Minibinder variants against a DUF2794 domain-containing protein

The target is a DUF2794 domain-containing protein from Alphaproteobacteria.

Target sequence: MKKLKLIINNDKRNFTKNTFFVKKEMQTILNLYAKMVSSGQWKDYGLSIGPKEVSFDFYQRSSDKPVYKILKNFSPKHDNEKFLLKDKNGFIIERSSNLNLLIKKRNWLKLKTVG

Starting binder sequence: SEPRILALVAQAIYIVQELGPGEVSTEEAVEEIAEEAKEGLRKNKRHTITFKDGIKLRLFLLEN

Structure prediction before any mutation:
Amino acid sequence: MKKLKLIINNDKRNFTKNTFFVKKEMQTILNLYAKMVSSGQWKDYGLSIGPKEVSFDFYQRSSDKPVYKILKNFSPKHDNEKFLLKDKNGFIIERSSNLNLLIKKRNWLKLKTVG
Amino acid sequence: SEPRILALVAQAIYIVQELGPGEVSTEEAVEEIAEEAKEGLRKNKRHTITFKDGIKLRLFLLEN
């Protein structure tokens, strides 16, 4: 397992715009995640990784499916579909070419999950 | 390939543990994902890692 640490240190360039979130995008997502964990609304997270897309998935405490997903398309048909926000039912509720704009459109601290 | 995906996941965990709200050290978190990946990460299967601070990571690898 020490080999995994070596791989990480040697492959710092693995975060490319066509294989994962880049560092600035991860920072933006983690700022939201940390805020919502601190408020007690979220706890766990998920990563969904595929050849055409990746997503960061947000979970409430003891939930078995995400309440929101932030998805990045690597080859979107339209610029405004580069980033998608999906709800727990899989519906796209926001789309943008700019991740910060995608996130700022909602007041996350005042949101409640409708039962 | 599987080694490239593991490296991407490990780098993601590294960043989440350095910058996120978790209390588990980055080295410890990486060792836990390495243990989960011991027999390989499987496509279309959710791999769940429970960190010692109680946060769970749910990892899902999508098919082509």

All structures and binding outcomes described here are computed predictions, not measurements.

1. Problem: Suppose the starting binder, the first baseline, carries Ile55 to Leu. Would it become a poorer binder? Solution: Yes, it is predicted to be far poorer. Ile55, on the binder's second strand, rests against target Tyr45, whereas the variant has no reliable modelled position on the target. The two side chains differ only in branching, so shape may matter here.

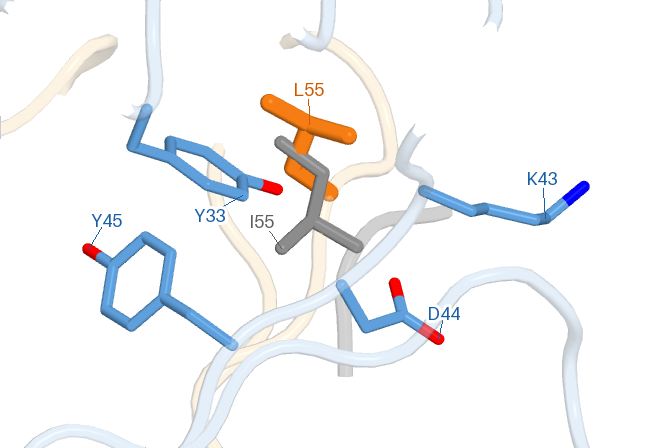
Binder Ile55 to Leu, with the old side chain gray, the new one orange, and target residues including Lys43 and Tyr45 blue. Dashes in these pictures mark polar contacts in a single prediction; a bond that most other predictions lack is treated as absent in the text.

2. Problem: Would Ile15 to Ala, in the first helix, make the binder better? Solution: Probably not; the prediction is far worse. Alanine keeps the contact with target Phe15 and adds Met26, but the binder shifts, and its Gln11, Pro21 and Val30 lose target Phe15, Val37 and Leu4, respectively. These losses may outweigh new contacts with target Lys23 and Ser48.

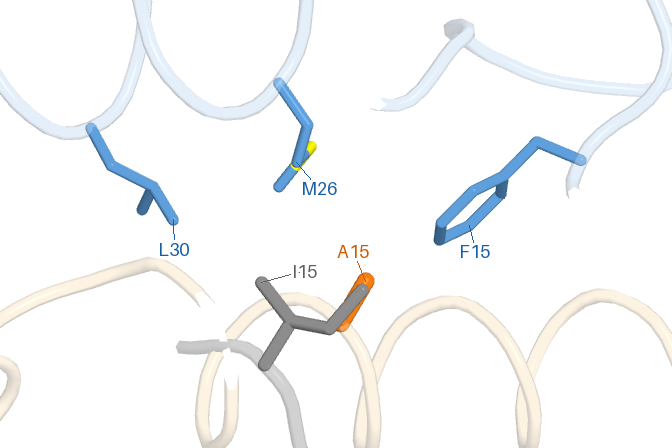
Binder Ile15 to Ala, with target Phe15, Met26 and Leu30.

3. Problem: Would you expect Gly54 to Pro with Asn64 to Tyr to help this binder engage the target? Solution: No, they are expected to hinder it severely. Binder Gly54 grazes target Lys43 and Asp44, and the binder's terminal Asn64 touches target Pro51. The variant cannot be placed with confidence. Proline may distort the second strand, but neither mutation is tested alone.

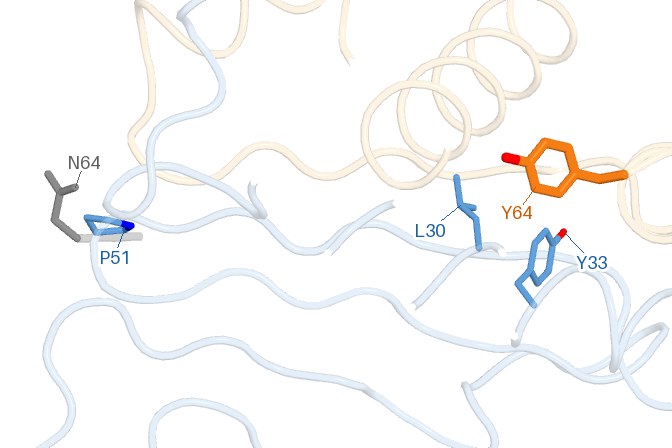
Binder Asn64 to Tyr, overlaid on the baseline pose, with target Leu30, Tyr33 and Pro51.

4. Problem: Assume Lys56 to Tyr is introduced in the binder. Is binding predicted to drop? Solution: Yes, sharply. Lys56 lies against target Asp44, and its backbone hydrogen-bonds to target Asp44 and Tyr45. With tyrosine, no convincing complex forms. A flexible, positive side chain may suit that acidic neighbour better than a ring.

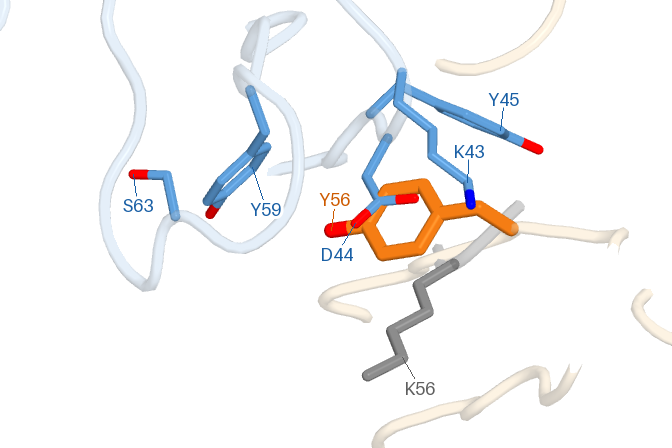
Binder Lys56 to Tyr, overlaid on the baseline pose, with target Asp44 and Tyr45.

5. Problem: Suppose Gln11 to Met is present in the binder's first helix. Would it become a poorer binder? Solution: No, it is predicted to be a better one. Glutamine hydrogen-bonds to the backbone of target Ile8 and Asp11. Methionine keeps a contact with target Phe15 and, as the binder shifts, reaches Phe20, Phe21, Met26 and Leu47. Burying a flexible, nonpolar side chain in this hydrophobic cluster probably explains the gain. This variant becomes the baseline.

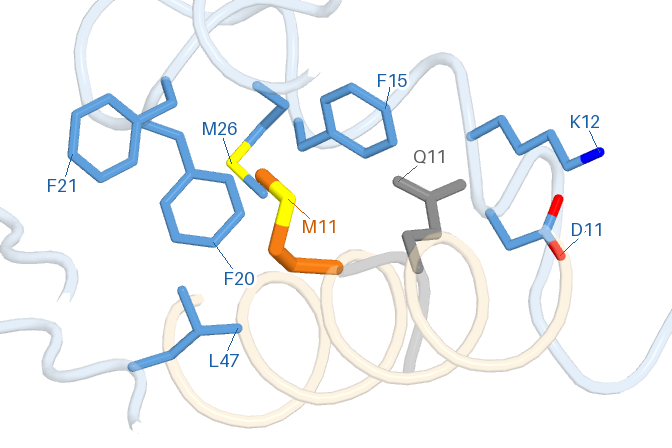
Binder Gln11 to Met, with target Phe15, Phe20, Phe21, Met26 and Leu47.

6. Problem: Would Leu61 to Tyr, in the second strand, make the binder better? Solution: Probably not; it looks far worse in the prediction. Leu61 only brushes target Ile49, yet the variant has no dependable binding position. So slight a contact does not explain the loss.

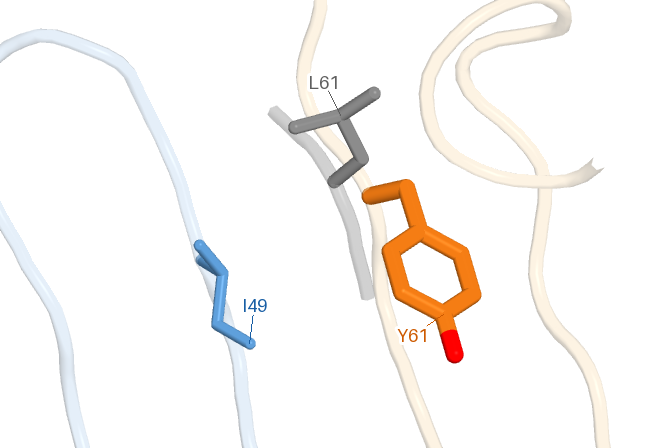
Binder Leu61 to Tyr, with target Ile49.

7. Problem: Would you expect Ala34 to Glu with Leu59 to His to help this binder engage the target? Solution: No, predicted engagement is far weaker. Ala34, in the binder's second helix, has no lasting target contact, while its strand residue Leu59 meets target Leu47. The variant finds no clear placement. A polar ring may spoil that leucine pairing, though either mutation could be responsible.

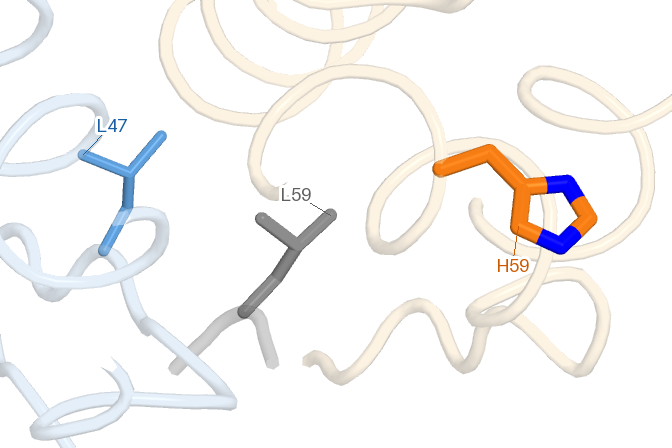
Binder Leu59 to His, overlaid on the baseline pose, with target Leu47.

8. Problem: Assume the binder receives Lys56 to Tyr and Arg58 to Leu. Is binding predicted to drop? Solution: Yes, steeply. Both original residues pair with the target strand through their backbones, and Arg58 also touches target Tyr59 and forms a salt bridge with Asp44. No reliable complex remains. Tyr56 alone harms the starting design, so the lost salt bridge need not be the cause.

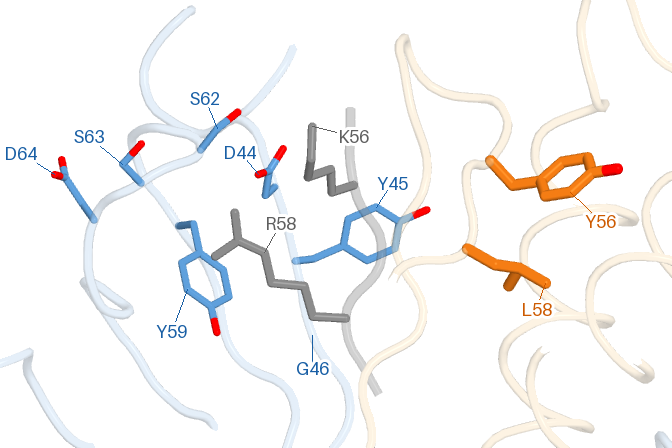
Binder Lys56 to Tyr and Arg58 to Leu, overlaid on the baseline pose, with target Asp44, Tyr45 and Tyr59.

9. Problem: Suppose the binder carries Leu8 to Tyr and Glu28 to Phe. Would it bind more poorly? Solution: Yes, it is predicted to. Leu8, in the first helix, touches target Leu47 and Ile49. Tyrosine keeps only Ile49, and binder Met11 also loses Leu47. Binder position 28 has no stable target contact either way, so poorer packing around Leu47 is a plausible but unproven cause.

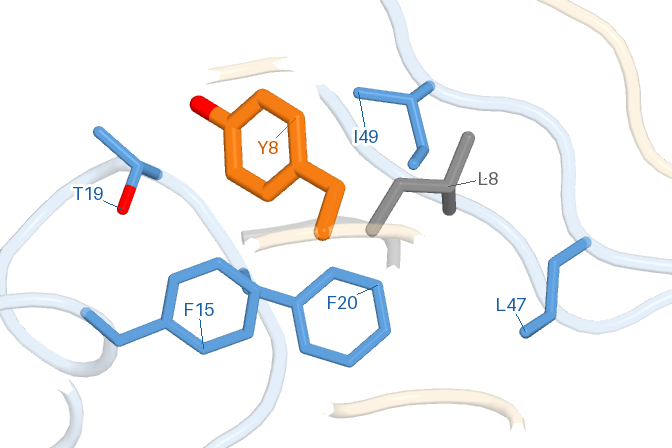
Binder Leu8 to Tyr, with target Leu47 and Ile49.

10. Problem: Would Tyr14 to Gln with Phe51 to Met make the binder better? Solution: Probably not; the computed result is far worse. Tyr14, in the first helix, skims target Lys23, Met26, Gln27 and Leu30, while Phe51, in the binder's first strand, meets target Tyr45. The variant's placement is uncertain. Either ring may support the interface or the binder's own fold.

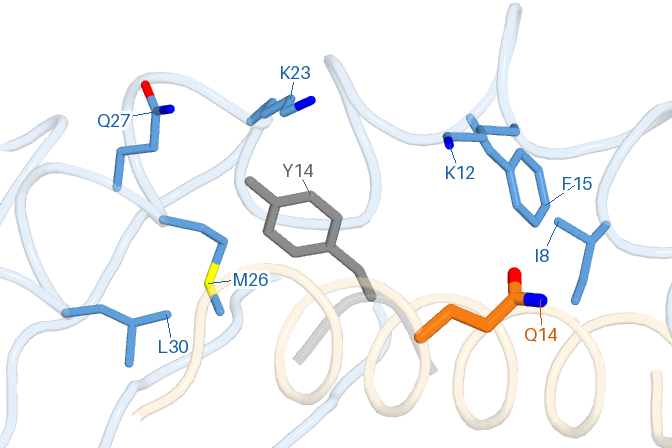
Binder Tyr14 to Gln, with target Lys23, Met26, Gln27 and Leu30.

11. Problem: Would you expect Ile55 to Tyr to help this binder engage the target? Solution: No, modelled engagement seems unaffected. Tyrosine keeps target Lys43 and trades Tyr45 for Val37, perhaps an even exchange. The position therefore does not strictly require isoleucine, although leucine fares badly in the starting design. The baseline keeps Ile55.

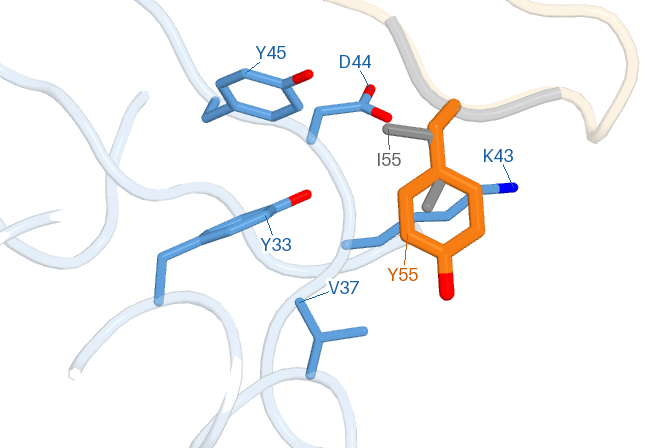
Binder Ile55 to Tyr, with target Val37, Lys43 and Tyr45.

12. Problem: Assume Tyr14 to Phe is introduced in the binder. Is binding predicted to drop? Solution: No, it is predicted to stay level. Phenylalanine settles against target Lys23, Met26, Gln27 and Leu30, which tyrosine only skims, and adds Phe15. The hydroxyl seems dispensable in this baseline, but removing it brings no clear gain, so Tyr14 stays.

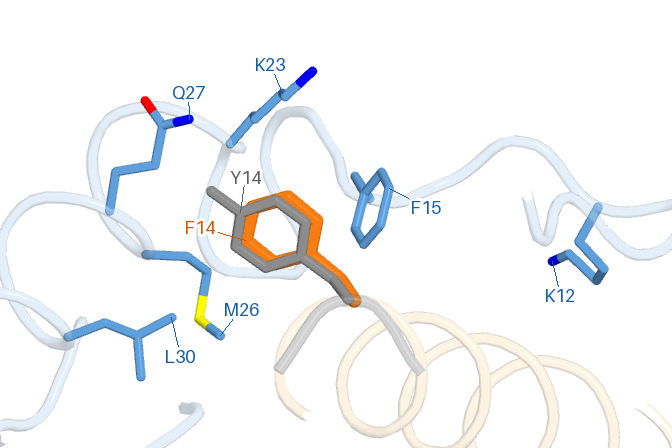
Binder Tyr14 to Phe, with target Phe15, Lys23, Met26, Gln27 and Leu30.

13. Problem: Suppose the binder carries Lys56 to Phe. Would it become a poorer binder? Solution: Yes, a far poorer one by prediction. Lysine's contacts with target Asp44 and Tyr45 give way to an ill-defined complex. This echoes the tyrosine result and suggests that aromatic rings suit this strand position badly.

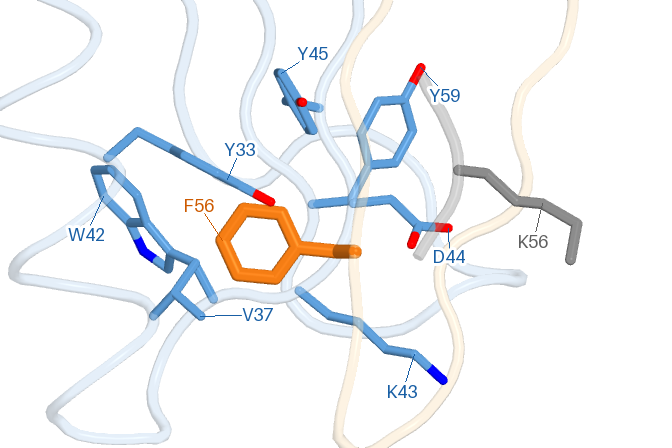
Binder Lys56 to Phe, overlaid on the baseline pose, with target Lys43, Asp44 and Tyr45.

14. Problem: Would Ile15 to Ala make the current baseline a better binder? Solution: Probably, yes; it is predicted to be far better. Ile15 here touches target Met26, Leu30, Tyr45 and Leu47, while alanine keeps only Leu30. Binder Tyr14 gains a hydrogen bond to target Gln27, and binder Met11 trades target Leu47 for Val54. The smaller side chain may let the helix seat better. The same mutation harms the design with Gln11, so its benefit appears to depend on Met11. Ala15 joins the baseline.

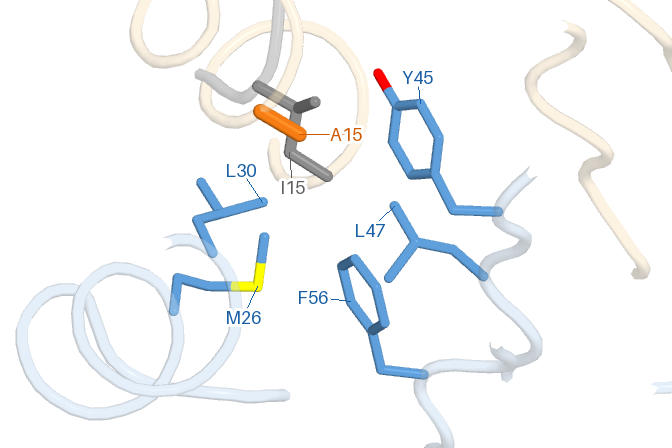
Binder Ile15 to Ala, with target Met26, Leu30, Tyr45 and Leu47.

15. Problem: Would you expect Leu6 to Phe, in the first helix, to help this binder engage the target? Solution: No, predicted engagement is about the same. Neither side chain touches the target consistently, so the larger one probably has nothing to add. Leu6 stays.

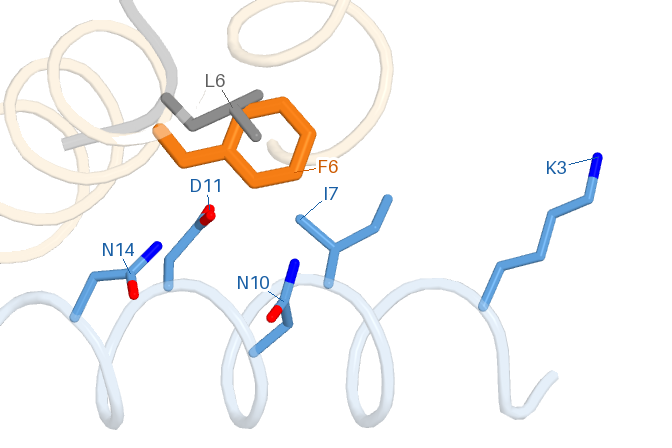
Binder Leu6 to Phe, with target Ile7, Asn10 and Asp11.

16. Problem: Assume Leu59 to Lys is introduced in the binder. Is binding predicted to drop? Solution: Yes, greatly. Leu59 sits against target Leu47, and with lysine the binder has no credible docked position. Together with the variant containing His59, this suggests that the site needs a nonpolar side chain.

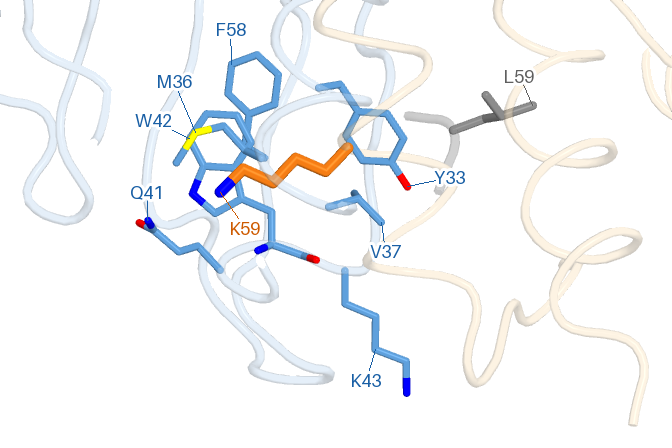
Binder Leu59 to Lys, overlaid on the baseline pose, with target Tyr33, Met36 and Val37.

17. Problem: Suppose the binder carries Gly20 to His and Arg58 to Lys. Would it become a poorer binder? Solution: No, it is predicted to be a better one. The loop residue Gly20 has no lasting target contact, whereas histidine lies against target Tyr45 and hydrogen-bonds to it. Binder Lys58 keeps the backbone pairing and the contact with target Tyr59, but loses arginine's salt bridge to Asp44 and hydrogen bond to Ser63. The new loop contact may outweigh these losses, though neither mutation is isolated. Both enter the baseline.

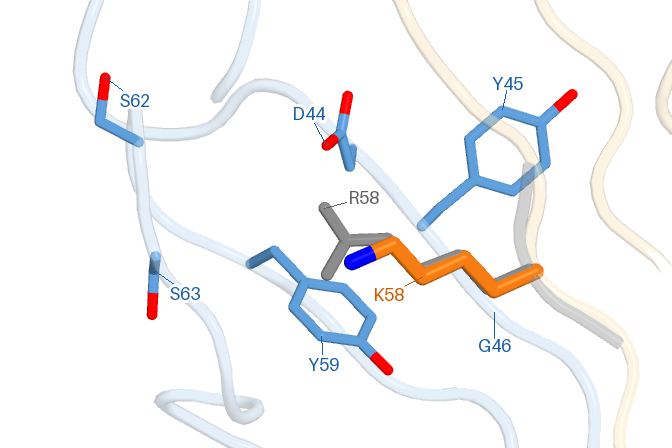
Binder Arg58 to Lys, with target Asp44, Tyr59 and Ser63.

18. Problem: Would Leu57 to Trp make the binder better? Solution: Probably not; the prediction is far worse. Leu57, on the second strand, fits against target Tyr45 and Gly46, and the variant yields no trustworthy complex. Tryptophan may be too bulky for the strands to pair.

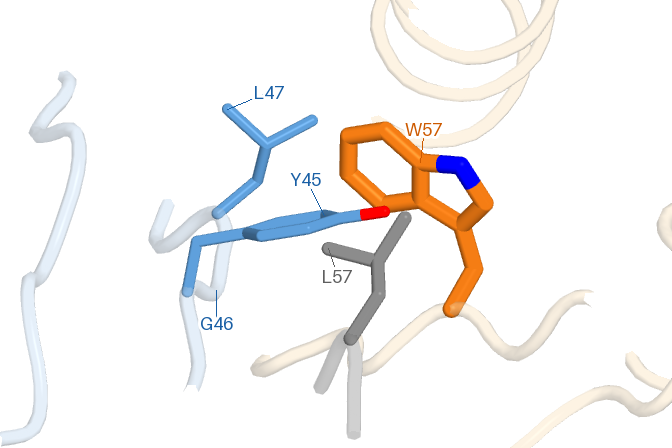
Binder Leu57 to Trp, with target Tyr45, Gly46 and Leu47.

The best design combines Gln11 to Met, Ile15 to Ala, Gly20 to His and Arg58 to Lys. It is predicted to bind far better than the start, with a confidently modelled interface.

Final binder sequence: SEPRILALVAMAIYAVQELHPGEVSTEEAVEEIAEEAKEGLRKNKRHTITFKDGIKLKLFLLEN

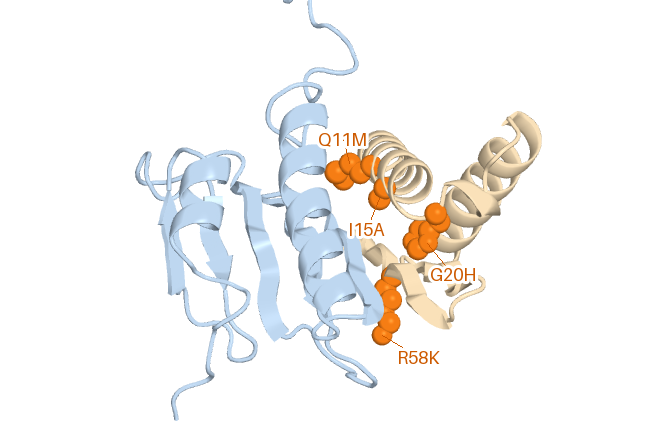
The final complex, with the target pale blue, the binder pale orange, and side chains that differ from the start as orange spheres.

The predictions favor a binder whose second strand pairs, through the backbone of positions 56, 58, 60 and 62, with target Tyr45, Leu47 and Ile49. Along it they favor lysine at 56 and leucine at 57, 59 and 61. Position 55 accepts isoleucine or tyrosine, and 58 accepts arginine or lysine.

In the binder's first helix, they favor a flexible hydrophobic Met11 among target Phe20, Phe21 and Met26 and, once it is present, a small Ala15 beside target Leu30. Binder Leu8, an aromatic ring at 14, and His20 and Phe51 against target Tyr45 also look useful, though that evidence comes from paired mutations. The predictions disfavor aromatic rings at binder position 56, tryptophan at 57, polar or charged side chains at 59, tyrosine at 61 and, at least in the starting design, leucine at 55.